The target was MoaD, a molybdopterin synthase subunit from Acidiphilium.

Target sequence: MKILYFAWLRERIGHAEDTIDPPDSVTTIGEMTEYLAGLSPAHQRAFANRDAIKTALDQVFAPPETPLGDARELAYFPPFTGG

Starting minibinder: HMRRYVFQFPGATAEVLGYVLDEDLVAAVFFLLEDADGNEQQYYVSFKLELDEGDEDLSDDELELLVVAQARPKIAAFVARLQAQ

Modelled complex:
């Protein structure tokens, strides 16, 4: 699965993407977020306020309880500019 | 708050919800898509924002307009691909 980081998440992590083969225990977006937060100190700092972060599977926004399923991409966004 | 941007496409309407942009000019633009049946879903498109020389002093409103203007063809292409599935 490709993990995409945008805006200040990308800047804090230091690269635009990761390729992750998640363990069997990681089945939802929220579980993947916890897994990614543990990958490095940069990931831990970038994901410190998880509630502010938005997620999309294959370009479709989805909440943390959403199963990863057969999705190819998971994208992470900080709060966006706009209403 | 953003201005309201709504794009009409064959069989669908897209309303821009917001965007993010980083120092490398990588943009992601968020939109709500409503199809002809009234189903709604939120998507994003991403692209590298193209700036003309001298654009470094854009106001927030000018930057917003530029981001949304460049997003429109990306959104159109995404909607067309989605509808072809």
């Amino acid at each position: 699965m490709k993990i995409l980081y945008f805006a200040w998440l990308r800047e804090r992590i230091g690269h635009a993407e990761d390729t992750i083969d998640p363990p069997d225990s990681v089945t939802t977006i929220g579980e993947m977020t916890e897994y990614l937060a543990g990958l490095s100190p940069a990931h831990q700092r970038a994901f410190a306020n998880r509630d502010a972060i938005k997620t999309a599977l294959d370009q479709v926004f989805a909440p943390p309880e959403t199963p990863l399923g057969d999705a190819r991409e998971l994208a992470y966004f900080p709060p966006f500019t706009g209403g | 708050h953003m201005r309201r941007y709504v794009f009409q496409f064959p069989g669908a309407t897209a309303e821009v919800l917001g965007y993010v942009l980083d120092e490398d000019l990588v943009a992601a633009v968020f939109f709500l898509l409503e199809d002809a049946d009234g189903n709604e879903q939120q998507y994003y498109v991403s692209f590298k924002l193209e700036l003309d020389e001298g654009d470094e002093d854009l106001s927030d409103d000018e930057l917003e307009l530029l981001v949304v203007a460049q997003a429109r063809p990306k959104i159109a292409a995404f909607v067309a691909r989605l509808q072809a599935q």

All structures and effects on binding described here were computed predictions, not laboratory measurements.

The first round made the mutation Q42->N in the binder's fourth strand, where the glutamine lay against the target's F61 and shared a backbone hydrogen bond with it. The calculation was indifferent, and the starting design remained the running best. Asparagine kept both interactions, so a shorter neutral amide apparently served as well.

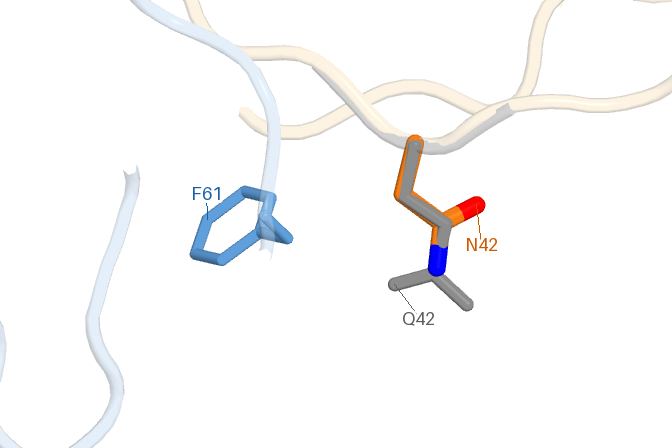
Q42->N beside the target's F61, with the old side chain in gray, the new one in orange and the target in blue. Each close-up shows one of several predicted models, with close polar atoms joined by dashes; a bond that most other predictions lack is treated as absent in the text.

Round two moved one residue along, to Y43->R. This tyrosine rested on the target's V60. The mutation was strongly disfavored and was dropped. The binder could no longer be placed on the target with confidence, so there were no new contacts to interpret. A charged side chain may have been a poor partner for the nonpolar valine.

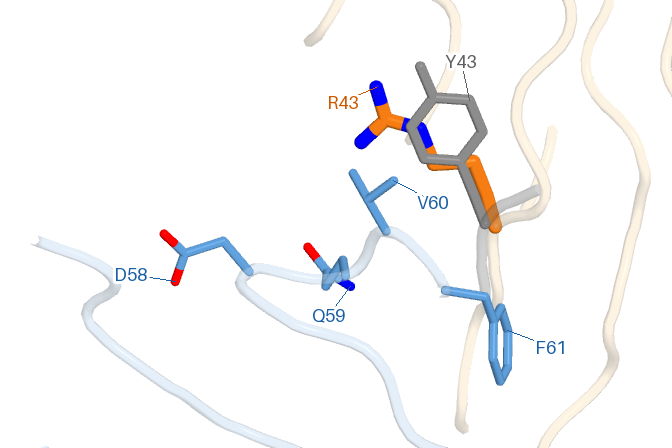
Y43->R with the target's D58, Q59, V60 and F61.

Next came L17->F in the second strand, where the leucine only grazed the target's G82. The calculation favored it, and this design became the running best. The new ring lay against the target's F80, while the binder's V20 lost touch with that residue and its D24 settled against the target's R10. The larger side chain probably reached an aromatic surface that leucine had missed.

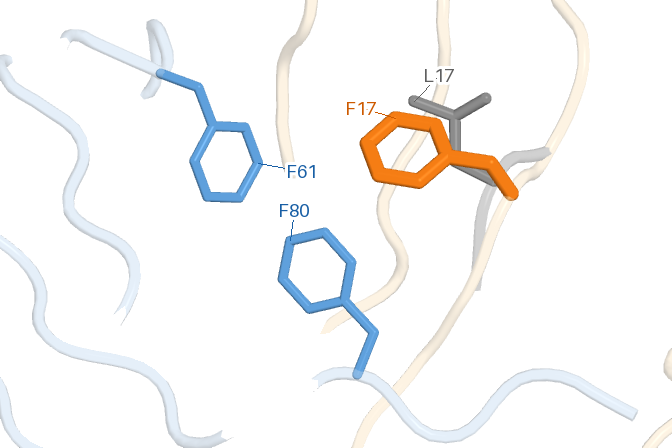
L17->F with the target's F61 and F80.

Round four tried Y43->R on the design that now carried F17, again replacing the tyrosine that covered the target's V60. Once more it was heavily disfavored, and tyrosine stayed. No reliable arrangement of the complex emerged, which suggested that the gain at position 17 could not compensate.

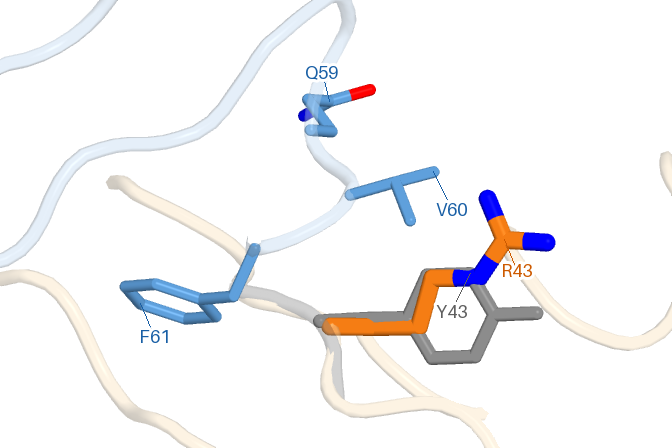
Y43->R near the target's Q59, V60 and F61.

In round five, Q42->E put a negative charge where the binder's strand paired with the target's F61. The calculation disfavored the glutamate, and it was set aside. Yet it preserved the contacts with F61 and formed a salt bridge to the target's K54, while the binder's Q41 gained a hydrogen bond to the F61 backbone. These contacts did not explain the result, though stripping water from the charge may have cost more than the bridge repaid.

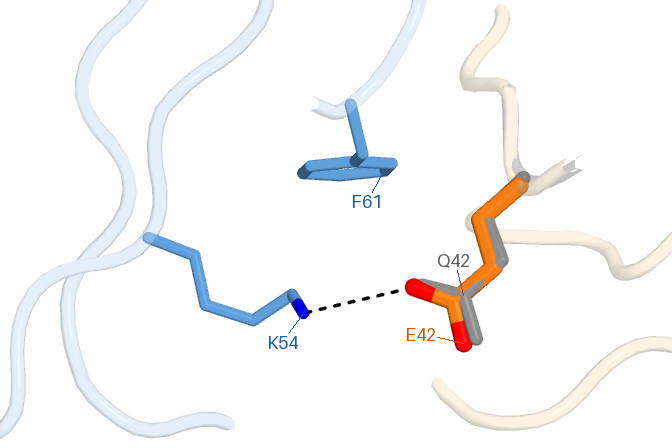
Q42->E with the target's K54 and F61.

Round six went to the binder's N terminus with H1->P. The histidine had brushed the target's terminal G82 and G83. Neither version was preferred, so the running best stood. Proline just skimmed G83, and a position so loosely engaged presumably had little to gain or lose.

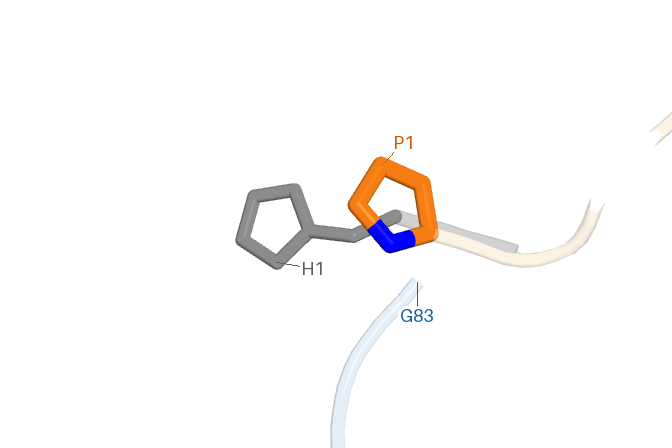
H1->P near the target's G83.

The seventh round, Y43->L, exchanged the ring lying on the target's V60 for a branched aliphatic side chain. The calculation rated the two about equally, and tyrosine was retained. Leucine still touched V60. Taken with the arginine results, this suggested that the position needed nonpolar contact but could do without a ring or a hydroxyl.

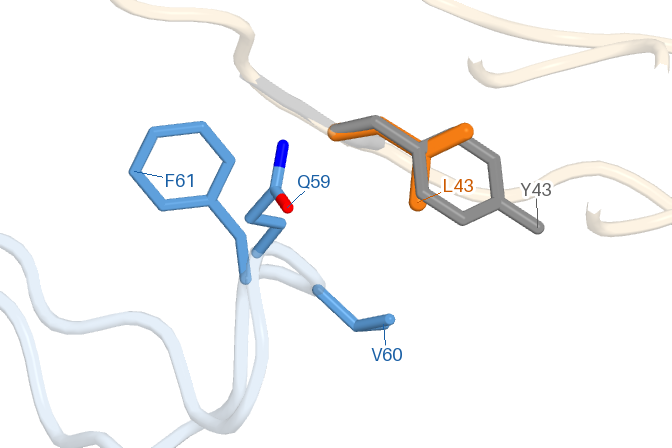
Y43->L alongside the target's Q59, V60 and F61.

Round eight introduced Q42->W, replacing the glutamine that sat against the target's F61. Tryptophan was disfavored by a wide margin and was discarded. Both the backbone hydrogen bond and the packing with F61 survived, so the contacts offered no explanation. The bulky indole may have been hard to accommodate where the chains paired.

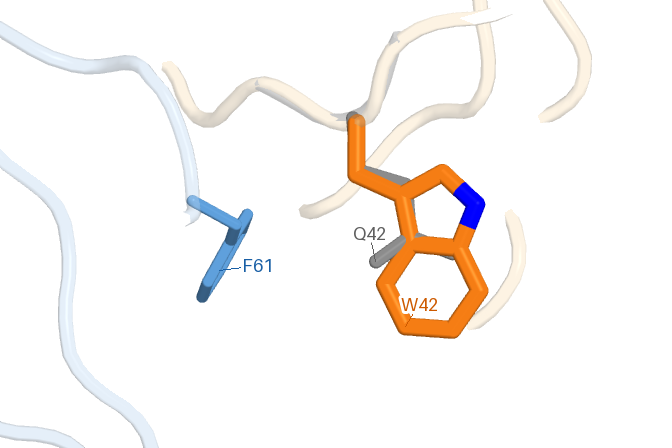
Q42->W beside the target's F61.

With F78->W, round nine turned to the binder's helix, whose phenylalanine leaned on the target's Q59. The change was neutral in the calculation and was not carried forward. Tryptophan met the same glutamine and found no further partner, so its extra surface seemed to go unused.

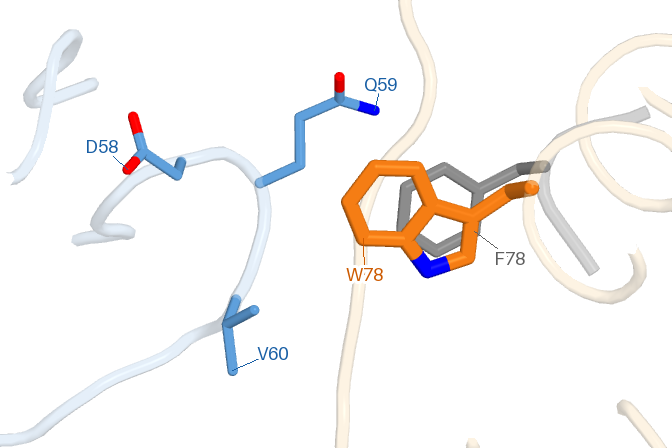
F78->W with the target's D58, Q59 and V60.

Round ten tested Y19->H in the second strand. In the running best, this tyrosine made only glancing contact with the target's F80. The calculation showed no real preference, and tyrosine remained. Histidine had no consistent partner on the target, and the binder's D24 stopped packing against the target's R10. Neither loss appeared to matter much.

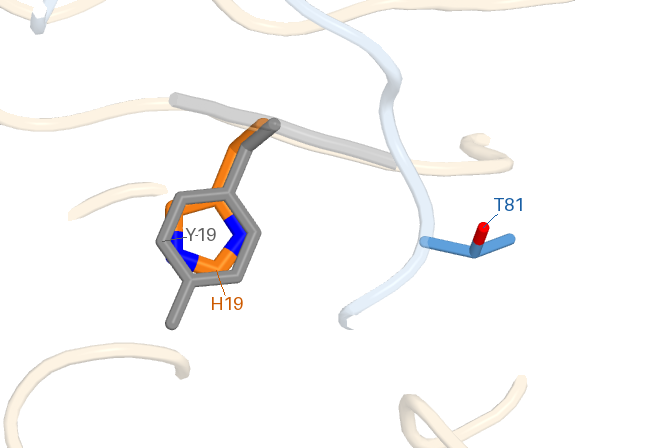
Y19->H near the target's T81.

The mutation in round eleven was D22->W, at a second-strand aspartate that formed a salt bridge with the target's R10. The calculation strongly disfavored it, leaving the running best unchanged. Tryptophan spread over the target's F6, A7 and R10, and the binder's Y44 gained a hydrogen bond to the target's E73. The binder's E23 also no longer sat near the like charge of the target's E11. However, the salt bridge was gone, as was the packing of the binder's D24 on R10 and of its V26 on F6. The new contacts probably could not make up for the lost charge pair and the disturbed neighbors.

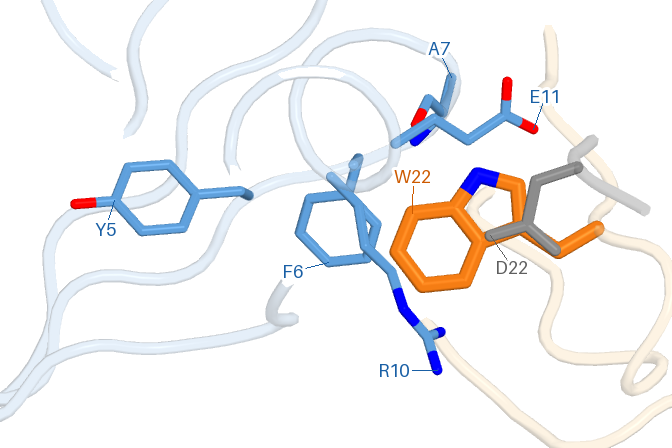
D22->W among the target's Y5, F6, A7, R10 and E11.

Round twelve, Q42->M, offered the target's F61 a flexible, nonpolar neighbor in place of glutamine. It was disfavored, and glutamine was kept. Methionine made the same backbone bond and also lay against F61, leaving the cause unclear. Since only asparagine had matched glutamine, the position seemed to suit a modestly sized side chain that was polar but uncharged.

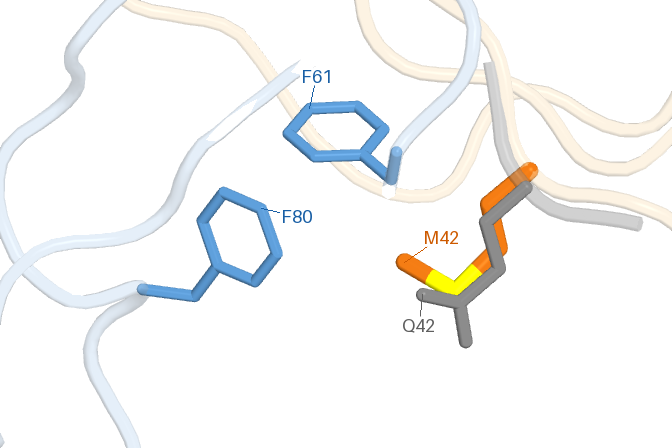
Q42->M with the target's F61 and F80.

In round thirteen, F30->N altered the third strand, where the phenylalanine nestled among the target's F61, F77 and F80. The designs came out about level in the calculation, so the running best did not change. Asparagine still reached F61 and F80, but not F77. The binder's V20 regained contact with F80, while its D24 ceased to pack on the target's R10. The large ring was apparently dispensable, perhaps because removing it let neighbors settle closer.

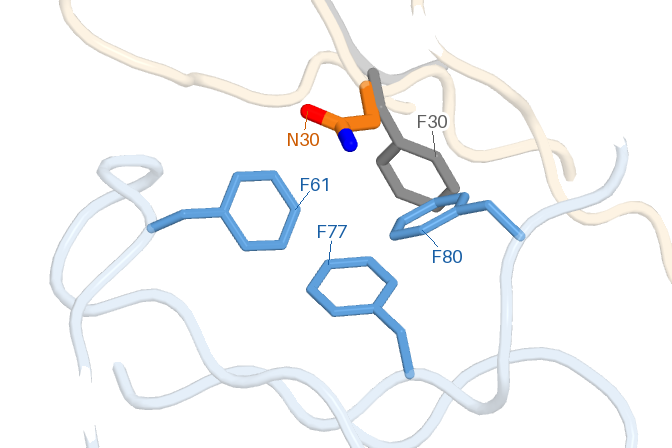
F30->N facing the target's F61, F77 and F80.

Round fourteen made F78->A, trimming the helix side chain that touched the target's Q59 to a methyl group. The calculation disfavored this mutation, and it was left behind. Alanine held no lasting contact with the target, most likely because it was too short to span the gap.

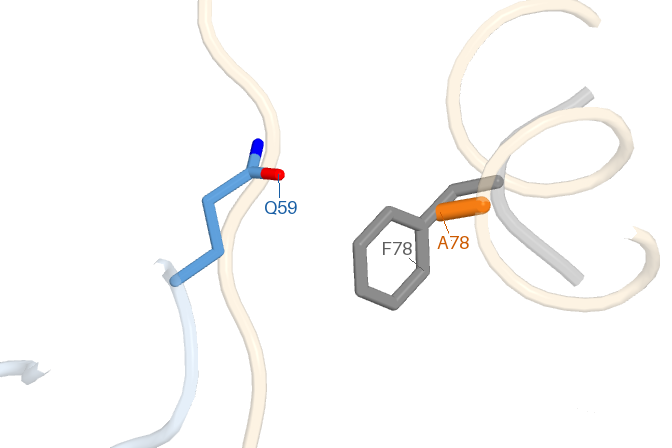
F78->A opposite the target's Q59.

Round fifteen brought F30->M, at the ring that contacted the target's F61, F77 and F80. Methionine was favored, and it joined F17 in the running best. It kept contact with each of those rings, while the binder's F17 now also reached F61 and its V20 returned to F80. A flexible chain plausibly fitted the aromatic cluster better than a rigid ring, making room as asparagine had without giving up F77.

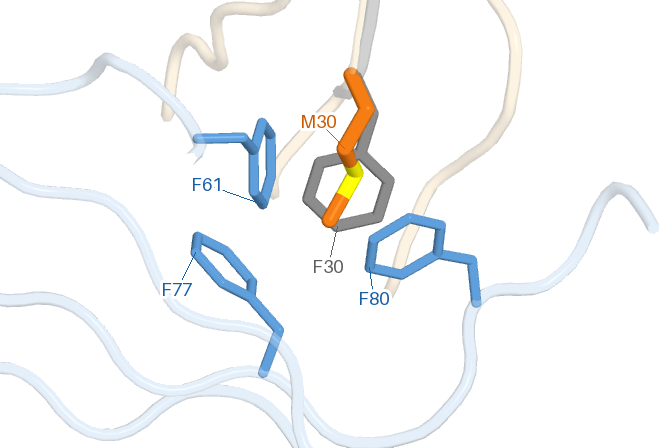
F30->M amid the target's F61, F77 and F80.

In round sixteen, F78->M replaced the helix phenylalanine resting on the target's Q59. The calculation favored the mutation, and it entered the running best. Methionine touched the same glutamine, so the contacts alone did not account for the gain. It may have offered the reach that alanine lacked while conforming to the surface better than either aromatic ring.

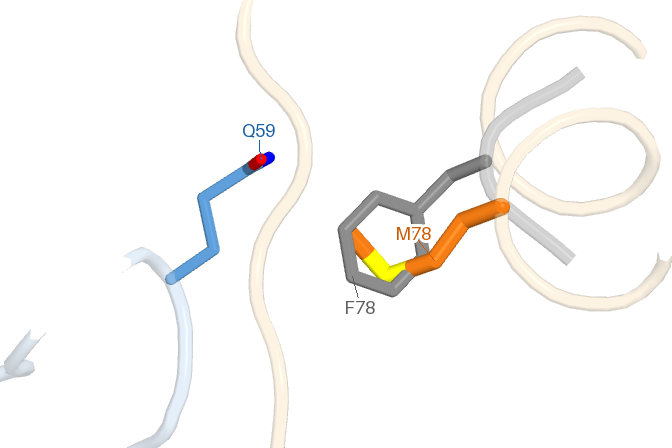
F78->M beside the target's Q59.

The best design overall carried L17->F, F30->M and F78->M. The calculation strongly favored it over the start, and its interface was predicted with confidence.

Final sequence: HMRRYVFQFPGATAEVFGYVLDEDLVAAVMFLLEDADGNEQQYYVSFKLELDEGDEDLSDDELELLVVAQARPKIAAMVARLQAQ

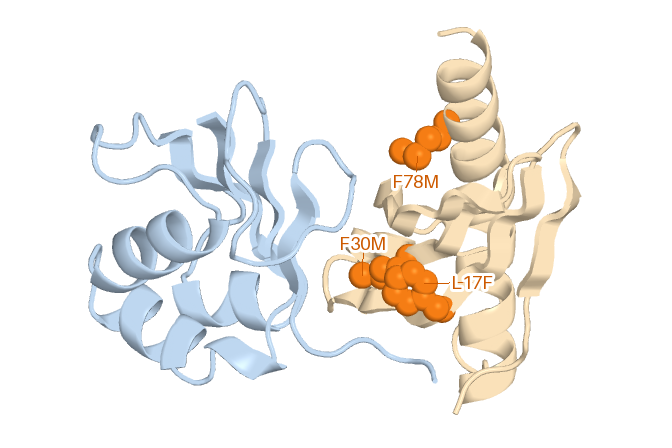
The whole final complex, with the target in pale blue, the binder in pale orange and the side chains that differ from the start as orange spheres.

What the predictions favored against this target was a sheet that laid nonpolar side chains across its phenylalanines. An aromatic residue at binder position 17 and a flexible methionine at 30 covered the target's F61 and F80, with the methionine also reaching F77. The binder's V20, V26 and A28 extended that surface, and its Y44 contacted the target's F6, A56, Q59, F61, A75 and F77, although none of these binder positions was varied. In the final model, backbone hydrogen bonds joined the binder's Y19, Q42 and Y44 to the target's T81, F61 and Q59, respectively.

Around that center, the predictions preferred a neutral amide at binder position 42, tyrosine or leucine at 43, and methionine at 78. They also favored keeping the aspartate at 22, which, along with the binder's D24, paired with the target's R10. The changes to avoid were above all arginine at 43 and tryptophan at 22 or 42, followed by glutamate or methionine at 42 and alanine at 78. Added contacts alone were no guarantee of better predicted binding.